User: The target is the antitoxin Xre/MbcA/ParS-like toxin-binding domain-containing protein from Oceanithermus, possibly just one domain of it.

Target sequence: MLTPVKELRSKRGRYDTRRIADYLGIPLKQVAEATRVSRQLLYQHPDAPKAQARAAAIERIIADLQTLYGSPEAVRAWMKTPAPVFGDQTAWEMIRLEPQGLEAVEAYVENLKEGNP

Starting binder: MSLREELRIIVRNIKKVYKKDPEAFKKILEKYFGDRAEGIFQYYEEFTEEEAVDDYEENALDDDPDEAESIEQLLLLHSLVLDYMKKYGLKPN

Predicted complex (target, then binder):
């Protein structure tokens, strides 16, 4: 796993969902939705093992967007801007709310890396 | 008494201490839950009784060990807030 963003990791080196929330400027409860972990569990354990697979995928999306757009501000804006490709939802709404949304956003970002529109 | 009704009583007692004396609640959490204290405090600050009961009921029905541990942690917190209530004359629900 390649991540240039140290601030997304816990003290133990696991992905830390509270730090992801802070990085993206979003409430931790939305990260619970995004990682498919109960709100109670995630608030008590922001780096819970159950959250790691989806947190890692979110971190990969963030890392790729930082490479493409060069700043945390641009990444945050991209994640929160409604787009026609997502049915006028934001990428973050896709990740949180759609059953295949994380996979769809991953695929879209992979196409951006290849220079596709 | 149903599981949900039992959980509601527990959550009400926890919230009662949080609402009455949030600093004491924070100190209980810091003493017994370590670095989880901030997250637990924020949880009871942000979520209603009903939302918390929903979460814990779901956790209790899940076979995952992390969710089972979450119920054990709830029972510990409940015992601590009941001790606080007894010591300072607050009546449990």
């Amino acid at each position: 796993m390649l991540t240039p963003v140290k601030e997304l990791r816990s003290k133990r080196g696991r992905y830390d969902t509270r730090r992801i929330a802070d990085y993206l400027g979003i409430p931790l409860k939305q990260v619970a939705e995004a990682t498919r972990v109960s709100r109670q569990l995630l608030y008590q354990h922001p780096d819970a093992p159950k959250a790691q697979a989806r947190a890692a995928a979110i971190e990969r999306i963030i890392a790729d967007l930082q490479t493409l757009y060069g700043s945390p501000e641009a990444v945050r804006a991209w994640m929160k801007t409604p787009a026609p490709v997502f049915g006028d939802q934001t990428a973050w709404e896709m990740i949180r709310l759609e059953p295949q949304g994380l996979e769809a956003v991953e695929a879209y970002v992979e196409n951006l890396k290849e220079g596709n529109p | 008494m149903s599981l949900r009704e039992e959980l509601r009583i527990i959550v009400r007692n926890i919230k009662k201490v949080y609402k009455k004396d949030p600093e004491a609640f924070k100190k209980i959490l810091e003493k017994y839950f370590g670095d989880r204290a901030e997250g637990i405090f924020q949880y009871y600050e942000e979520f209603t009784e009903e939302e918390a009961v929903d979460d814990y009921e779901e956790n209790a029905l899940d076979d995952d060990p992390d969710e089972a541990e979450s119920i054990e942690q709830l029972l510990l917190l409940h015992s601590l807030v009941l001790d606080y209530m007894k010591k300072y004359g607050l009546k449990p629900n």

All structures and binding changes here are computed, not measured.

Binder D66, in helix 5, rests against target L41, while E58 makes no lasting contact. What would you anticipate from E58Q/D66L?

Model: A predicted improvement, making this the current lead. L66 sits against target H45 and A48, and Q58 stays uninvolved. Leucine probably suits this partly nonpolar patch better than a charged aspartate, though the mutations are not tested separately.

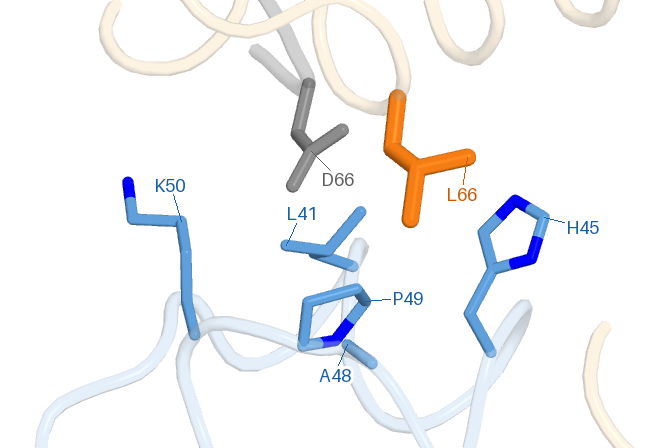
D66L near target L41, H45 and A48, with the old side chain gray, the new one orange and target residues blue. Each close-up shows one of several predicted models, with close polar atoms joined by dashes; the discussion ignores those that don't recur across predictions.

User: Binder L66 touches target H45 and A48, E67 touches L41 and pairs with K50, and E69 grazes H45. Does L66M/E67P/E69D strengthen binding?

Model: No, predicted binding weakens sharply. M66 meets target L41 and H45, D69 still grazes H45, and P67 loses its contacts. Proline lacks a backbone NH and may distort helix 5.

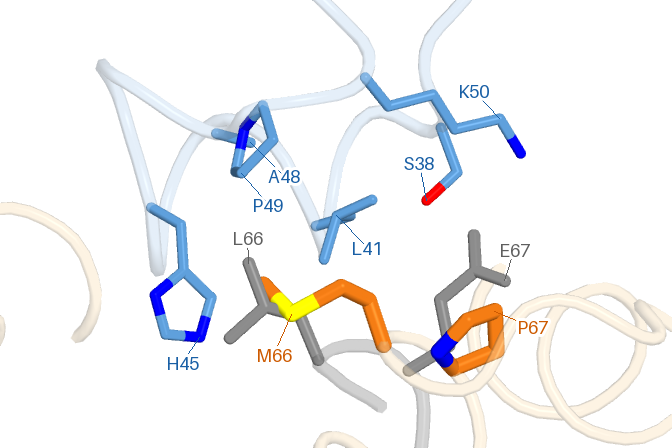
L66M/E67P near target L41, H45, A48 and K50.

User: In helix 4, binder D55 lies against target R39 and Q40, forming a salt bridge with R39, and Y56 hydrogen-bonds to Q40. What does D55A/Y56H do to affinity?

Model: It greatly reduces predicted affinity, and no reliable bound arrangement emerges. Alanine cannot pair with arginine, and the shorter histidine may miss target Q40.

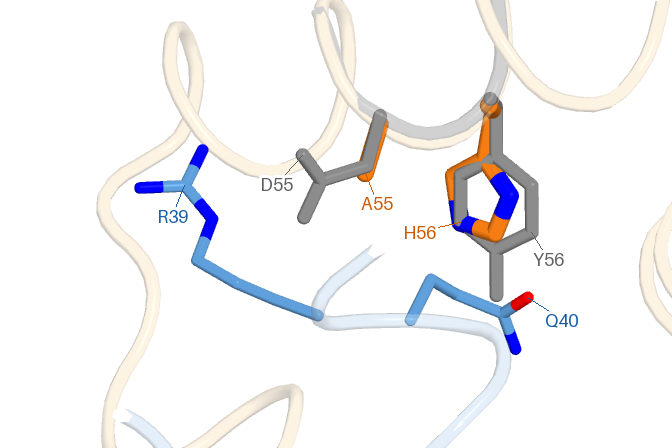
D55A/Y56H overlaid on the current lead's pose, beside target R39 and Q40.

User: Assume L61N/E67S. Binder L61 has no stable contact, while E67 touches target L41 and pairs with K50. Is binding predicted to drop?

Model: No, it is predicted to rise, and this becomes the current lead. N61 stays off the target and S67 only brushes L41. That salt bridge is evidently dispensable here, but the contacts do not explain the gain.

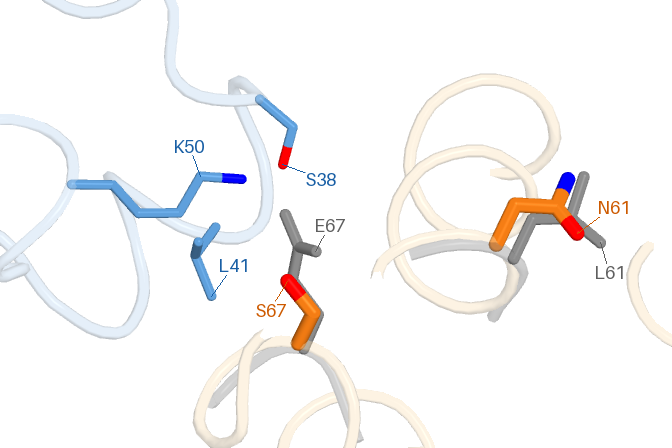
L61N/E67S near target S38, L41 and K50.

User: Binder R36, in helix 3, lies along target Q44 and H45, and S70, in helix 5, hydrogen-bonds to Q40. With R36N/S70A, gain, loss or no real change?

Model: A predicted loss. N36 reaches only target Q44, and A70 skims Q40, L41 and Q44. Binder E51 also loses a salt bridge to target R39, and D55 a bond to Q40's backbone. Shorter reach and the missing hydroxyl may both matter.

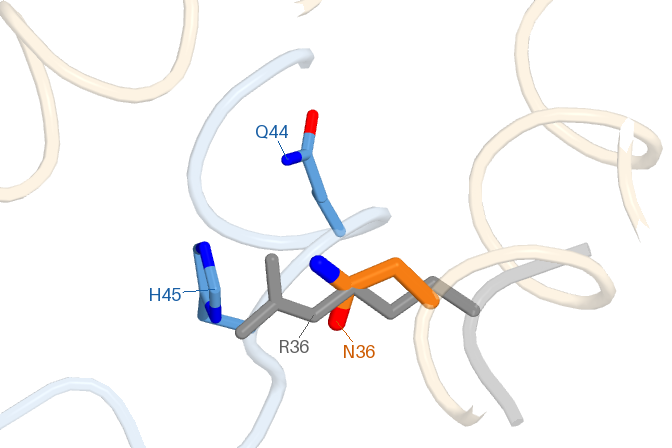
R36N beside target Q44 and H45.

User: Binder F47, in a loop, touches target K29, R39 and Y43, and E51, in helix 4, pairs with R39. What would you expect from F47Y/E51D?

Model: A decline in predicted binding. D51 keeps the salt bridge, but Y47 leaves target K29. Binder Y43 also loses target R39, D55 its bond to Q40's backbone, and D64 its contact with K50. These conservative swaps seem to shift the wider fit.

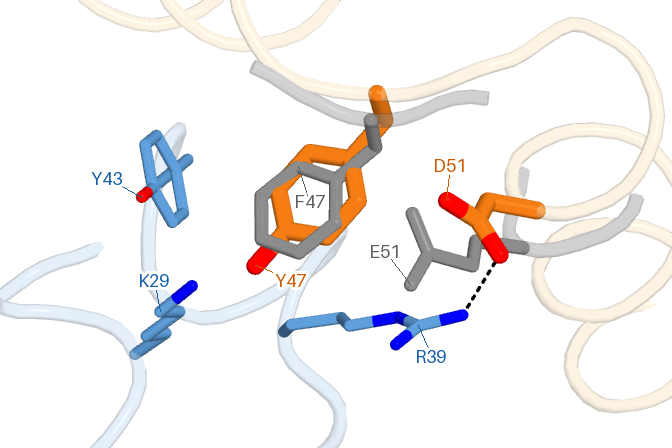
F47Y/E51D near target K29, R39 and Y43.

User: Binder R36 touches target Q44 and H45, E46 hydrogen-bonds to target Y43, and F47 meets K29, R39 and Y43. Does R36S/E46V/F47Y bind more strongly than the current lead?

Model: No, predicted binding is far weaker, and the binder's placement becomes uncertain. Serine lacks arginine's reach and valine's side chain cannot hydrogen-bond, but the blame cannot be apportioned.

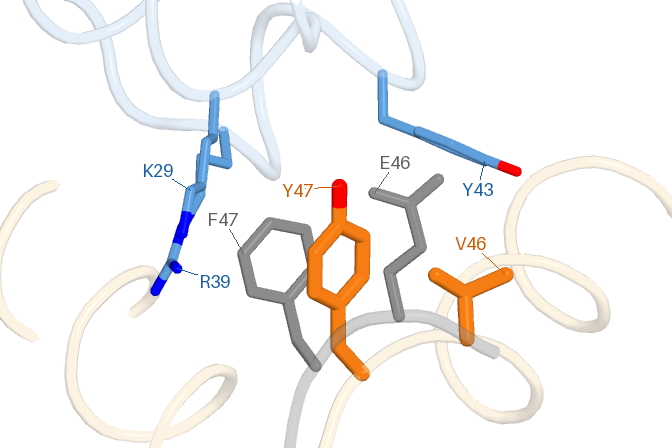
E46V/F47Y near target K29, R39 and Y43.

User: Binder Q42 hydrogen-bonds to target R18 and touches Y43, N59 bonds to S38 and Q40, and E69 grazes H45. How does Q42R/N59H/E69D affect affinity?

Model: Predicted affinity falls steeply. R42 brings positive charge close to target R18, probably causing repulsion. H59 keeps the bond to target Q40 and touches L41 but loses S38, while binder E51 releases R39. New bonds from binder D69 to target H45 and binder E38 to target R18 do not compensate.

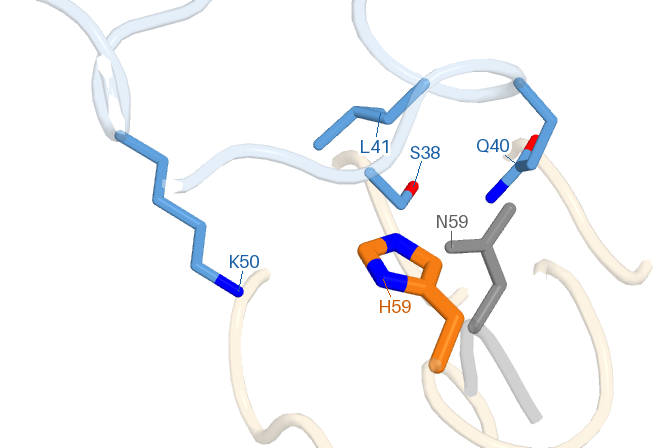
N59H near target S38, Q40, L41 and K50.

User: Binder D55 pairs with target R39 and bonds to Q40's backbone, and Y56 also bonds to Q40. Is D55K/Y56W predicted to lower binding?

Model: Yes, it is predicted to drop heavily, leaving no dependable model of the complex. Lysine would face target R39 with a like charge, and tryptophan may crowd Q40.

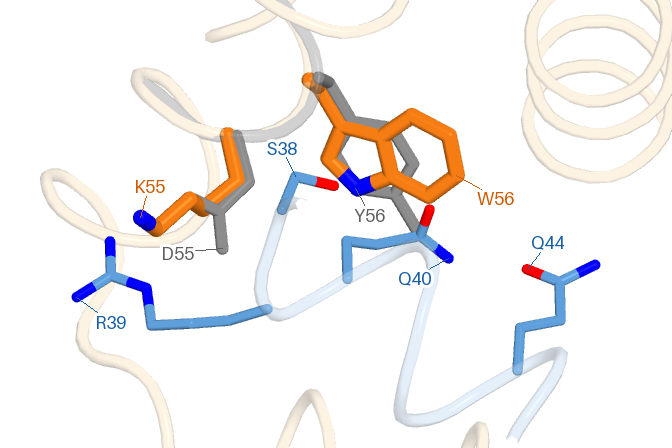
D55K/Y56W overlaid on the current lead's pose, near target S38, R39, Q40 and Q44.

User: Say we make R36K/D55H, where binder R36 touches target Q44 and H45, and D55 holds R39 and Q40. Gain, loss or neither?

Model: A large predicted loss, again without a trustworthy bound position. Lysine preserves the charge at 36, whereas histidine removes it at 55. Alanine, lysine and histidine at 55 all accompany this result, suggesting that the aspartate is an anchor, although each comes with another mutation.

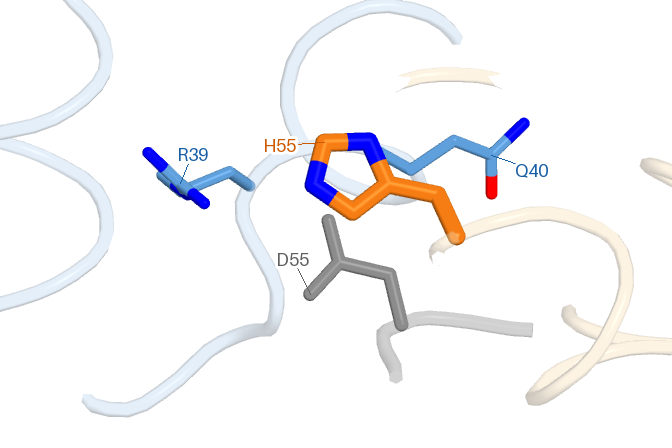
D55H beside target R39 and Q40.

User: Binder D35 has no lasting contact, binder Y43 lies against target R39, Q40 and Y43, and N59 bonds to S38 and Q40. What do you anticipate from D35N/Y43F/N59D?

Model: A predicted improvement, giving a new current lead. F43 and D59 keep those contacts, and N35 makes none. Binder D55 adds target S38 and a bond to R39's backbone, and L66 adds L41, although E51 loses its salt bridge and Y56 its hydrogen bond. The ring at 43 apparently needs no hydroxyl, and aspartate may suit this positively charged face, but no single mutation can be credited.

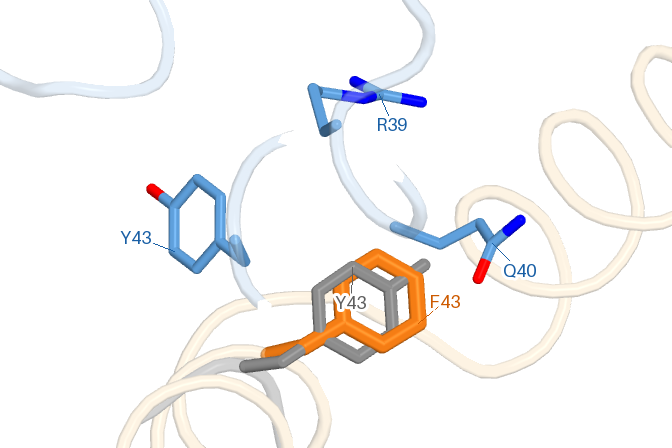
Binder Y43F near target R39, Q40 and Y43.

User: Binder E46 rests on and hydrogen-bonds to target Y43, while Q73 now has no stable contact. Does E46L/Q73H bring stronger binding?

Model: No, much weaker binding is predicted. L46 still touches target Y43 but cannot bond to it, a plausible cause. H73 brushes target Q44, which binder R36 leaves, and E51 regains its salt bridge.

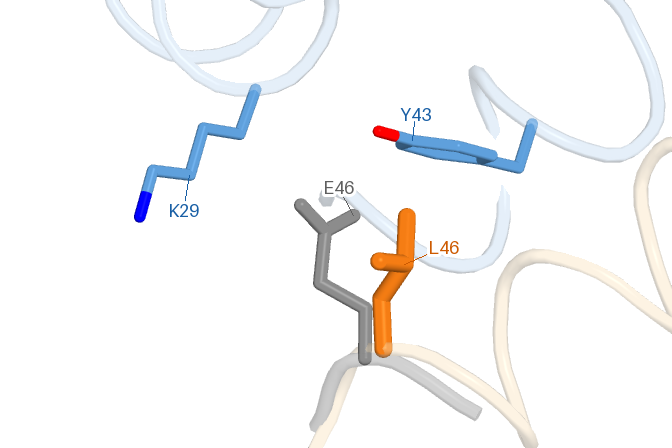
E46L near target K29 and Y43.

User: Binder E46 bonds to target Y43, and D62, in a loop, pairs with K50. What does E46Y/D62N do to affinity?

Model: It reduces predicted affinity considerably. Y46 meets target K29 instead of Y43, and neutral N62 hardly reaches K50. Losing both acidic contacts probably outweighs binder E51's restored pairing with target R39.

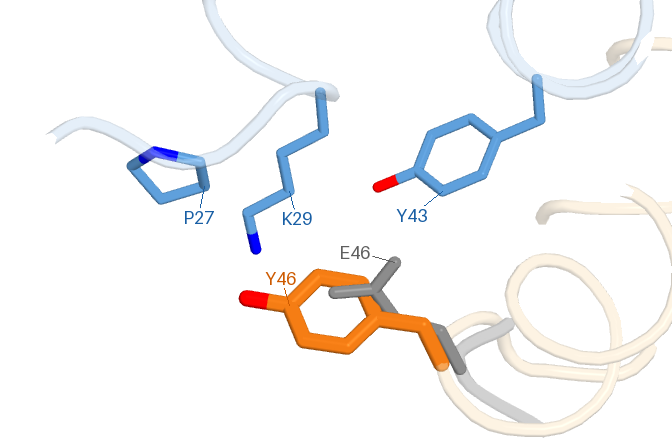
E46Y near target P27, K29 and Y43.

User: Binder D59 hydrogen-bonds to target S38 and Q40, and S70 to Q40. Assuming D59A/S70A, is binding predicted to drop?

Model: Yes, by a wide margin. Both alanines merely skim target Q40. Binder D55 also loses target S38 and R39's backbone, and L66 loses A48, so these polar side chains may hold their neighbors in register.

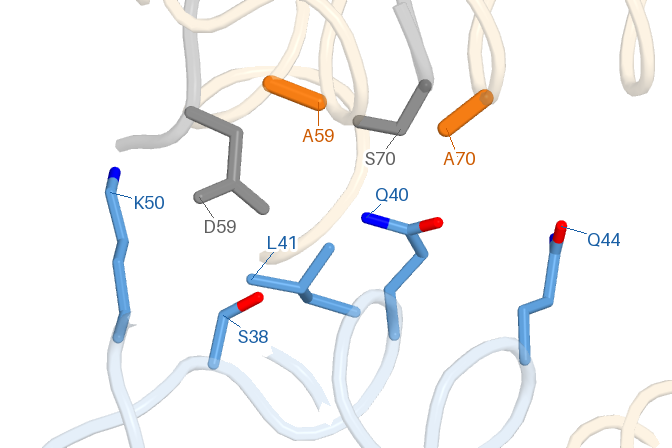
D59A/S70A near target S38, Q40, L41 and Q44.

User: Binder E46 bonds to target Y43, L66 covers L41, H45 and A48, and S67 brushes L41 and K50. Is E46L/L66F/S67G a gain, a loss or neither?

Model: A large predicted loss. L46 again touches without bonding, F66 trades target A48 for P49, and G67 makes no lasting contact. Binder F43 also leaves target Y43, while E51 regains R39. The lost hydrogen bond may contribute, and glycine could loosen helix 5.

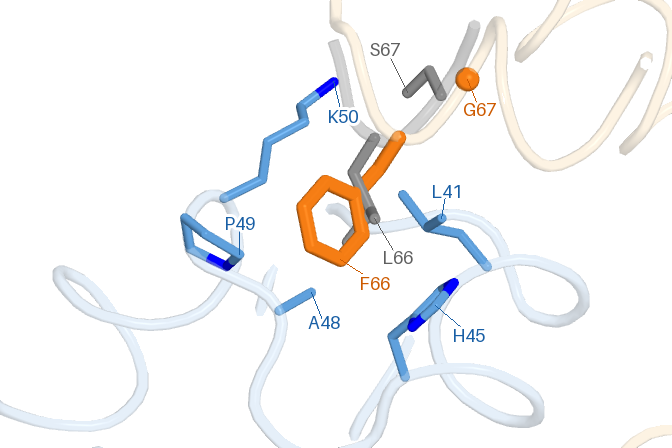
L66F/S67G near target L41, H45, A48 and P49.

User: Binder D59 bonds to target S38 and Q40, and S67 lightly touches L41 and K50. What would you expect from D59E/S67A?

Model: A steep predicted decline. E59 keeps the bond to target S38 and adds one to L41's backbone, but only rests against Q40. A67 still brushes L41. With the charge unchanged, glutamate may simply be too long to bridge S38 and Q40.

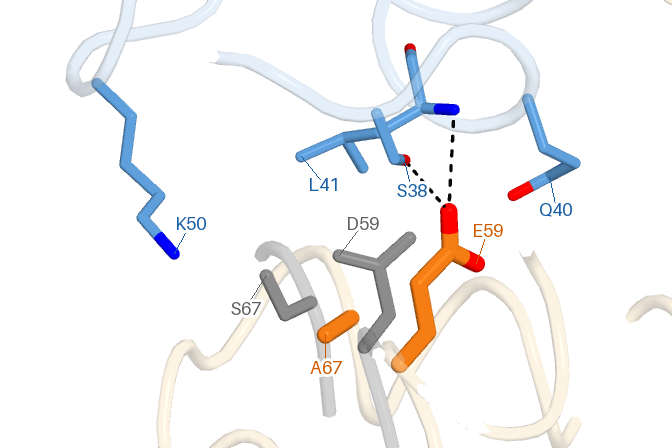
D59E/S67A near target S38, Q40, L41 and K50.

User: Which design is best overall, and what does this target want?

Model: The best carries D35N/Y43F/E58Q/N59D/L61N/D66L/E67S. It is predicted to bind far better than the start, with a confidently modelled interface.

Final binder: MSLREELRIIVRNIKKVYKKDPEAFKKILEKYFGNRAEGIFQFYEEFTEEEAVDDYEQDANDDDPLSAESIEQLLLLHSLVLDYMKKYGLKPN

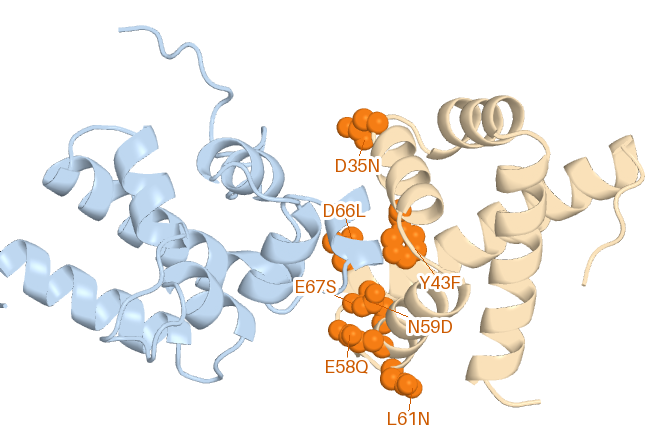
The final complex, with the target pale blue, the binder pale orange and side chains that differ from the start as orange spheres.

Because mutations come in groups, each position's role is an inference. The predictions favor a polar network around target S38, R39 and Q40: aspartate at binder 55 to pair with R39, a short acceptor such as aspartate at 59 to bridge S38 and Q40, and serine at 70 to bond to Q40. Around it, they favor phenylalanine at binder 43 and 47, tyrosine at 56, and leucine at 66 against target L41, H45 and A48.

At the edges, they favor binder R36 along target Q44 and H45, Q42 bonding to target R18, E46 bonding to target Y43, and D62 pairing with target K50. Salt bridges from binder 51 and 67 appear optional. The predictions argue against placing positive charge opposite target R18 or R39, removing the hydrogen-bonding groups at binder 46, 55, 59 or 70, lengthening 59, and putting proline or glycine at 67.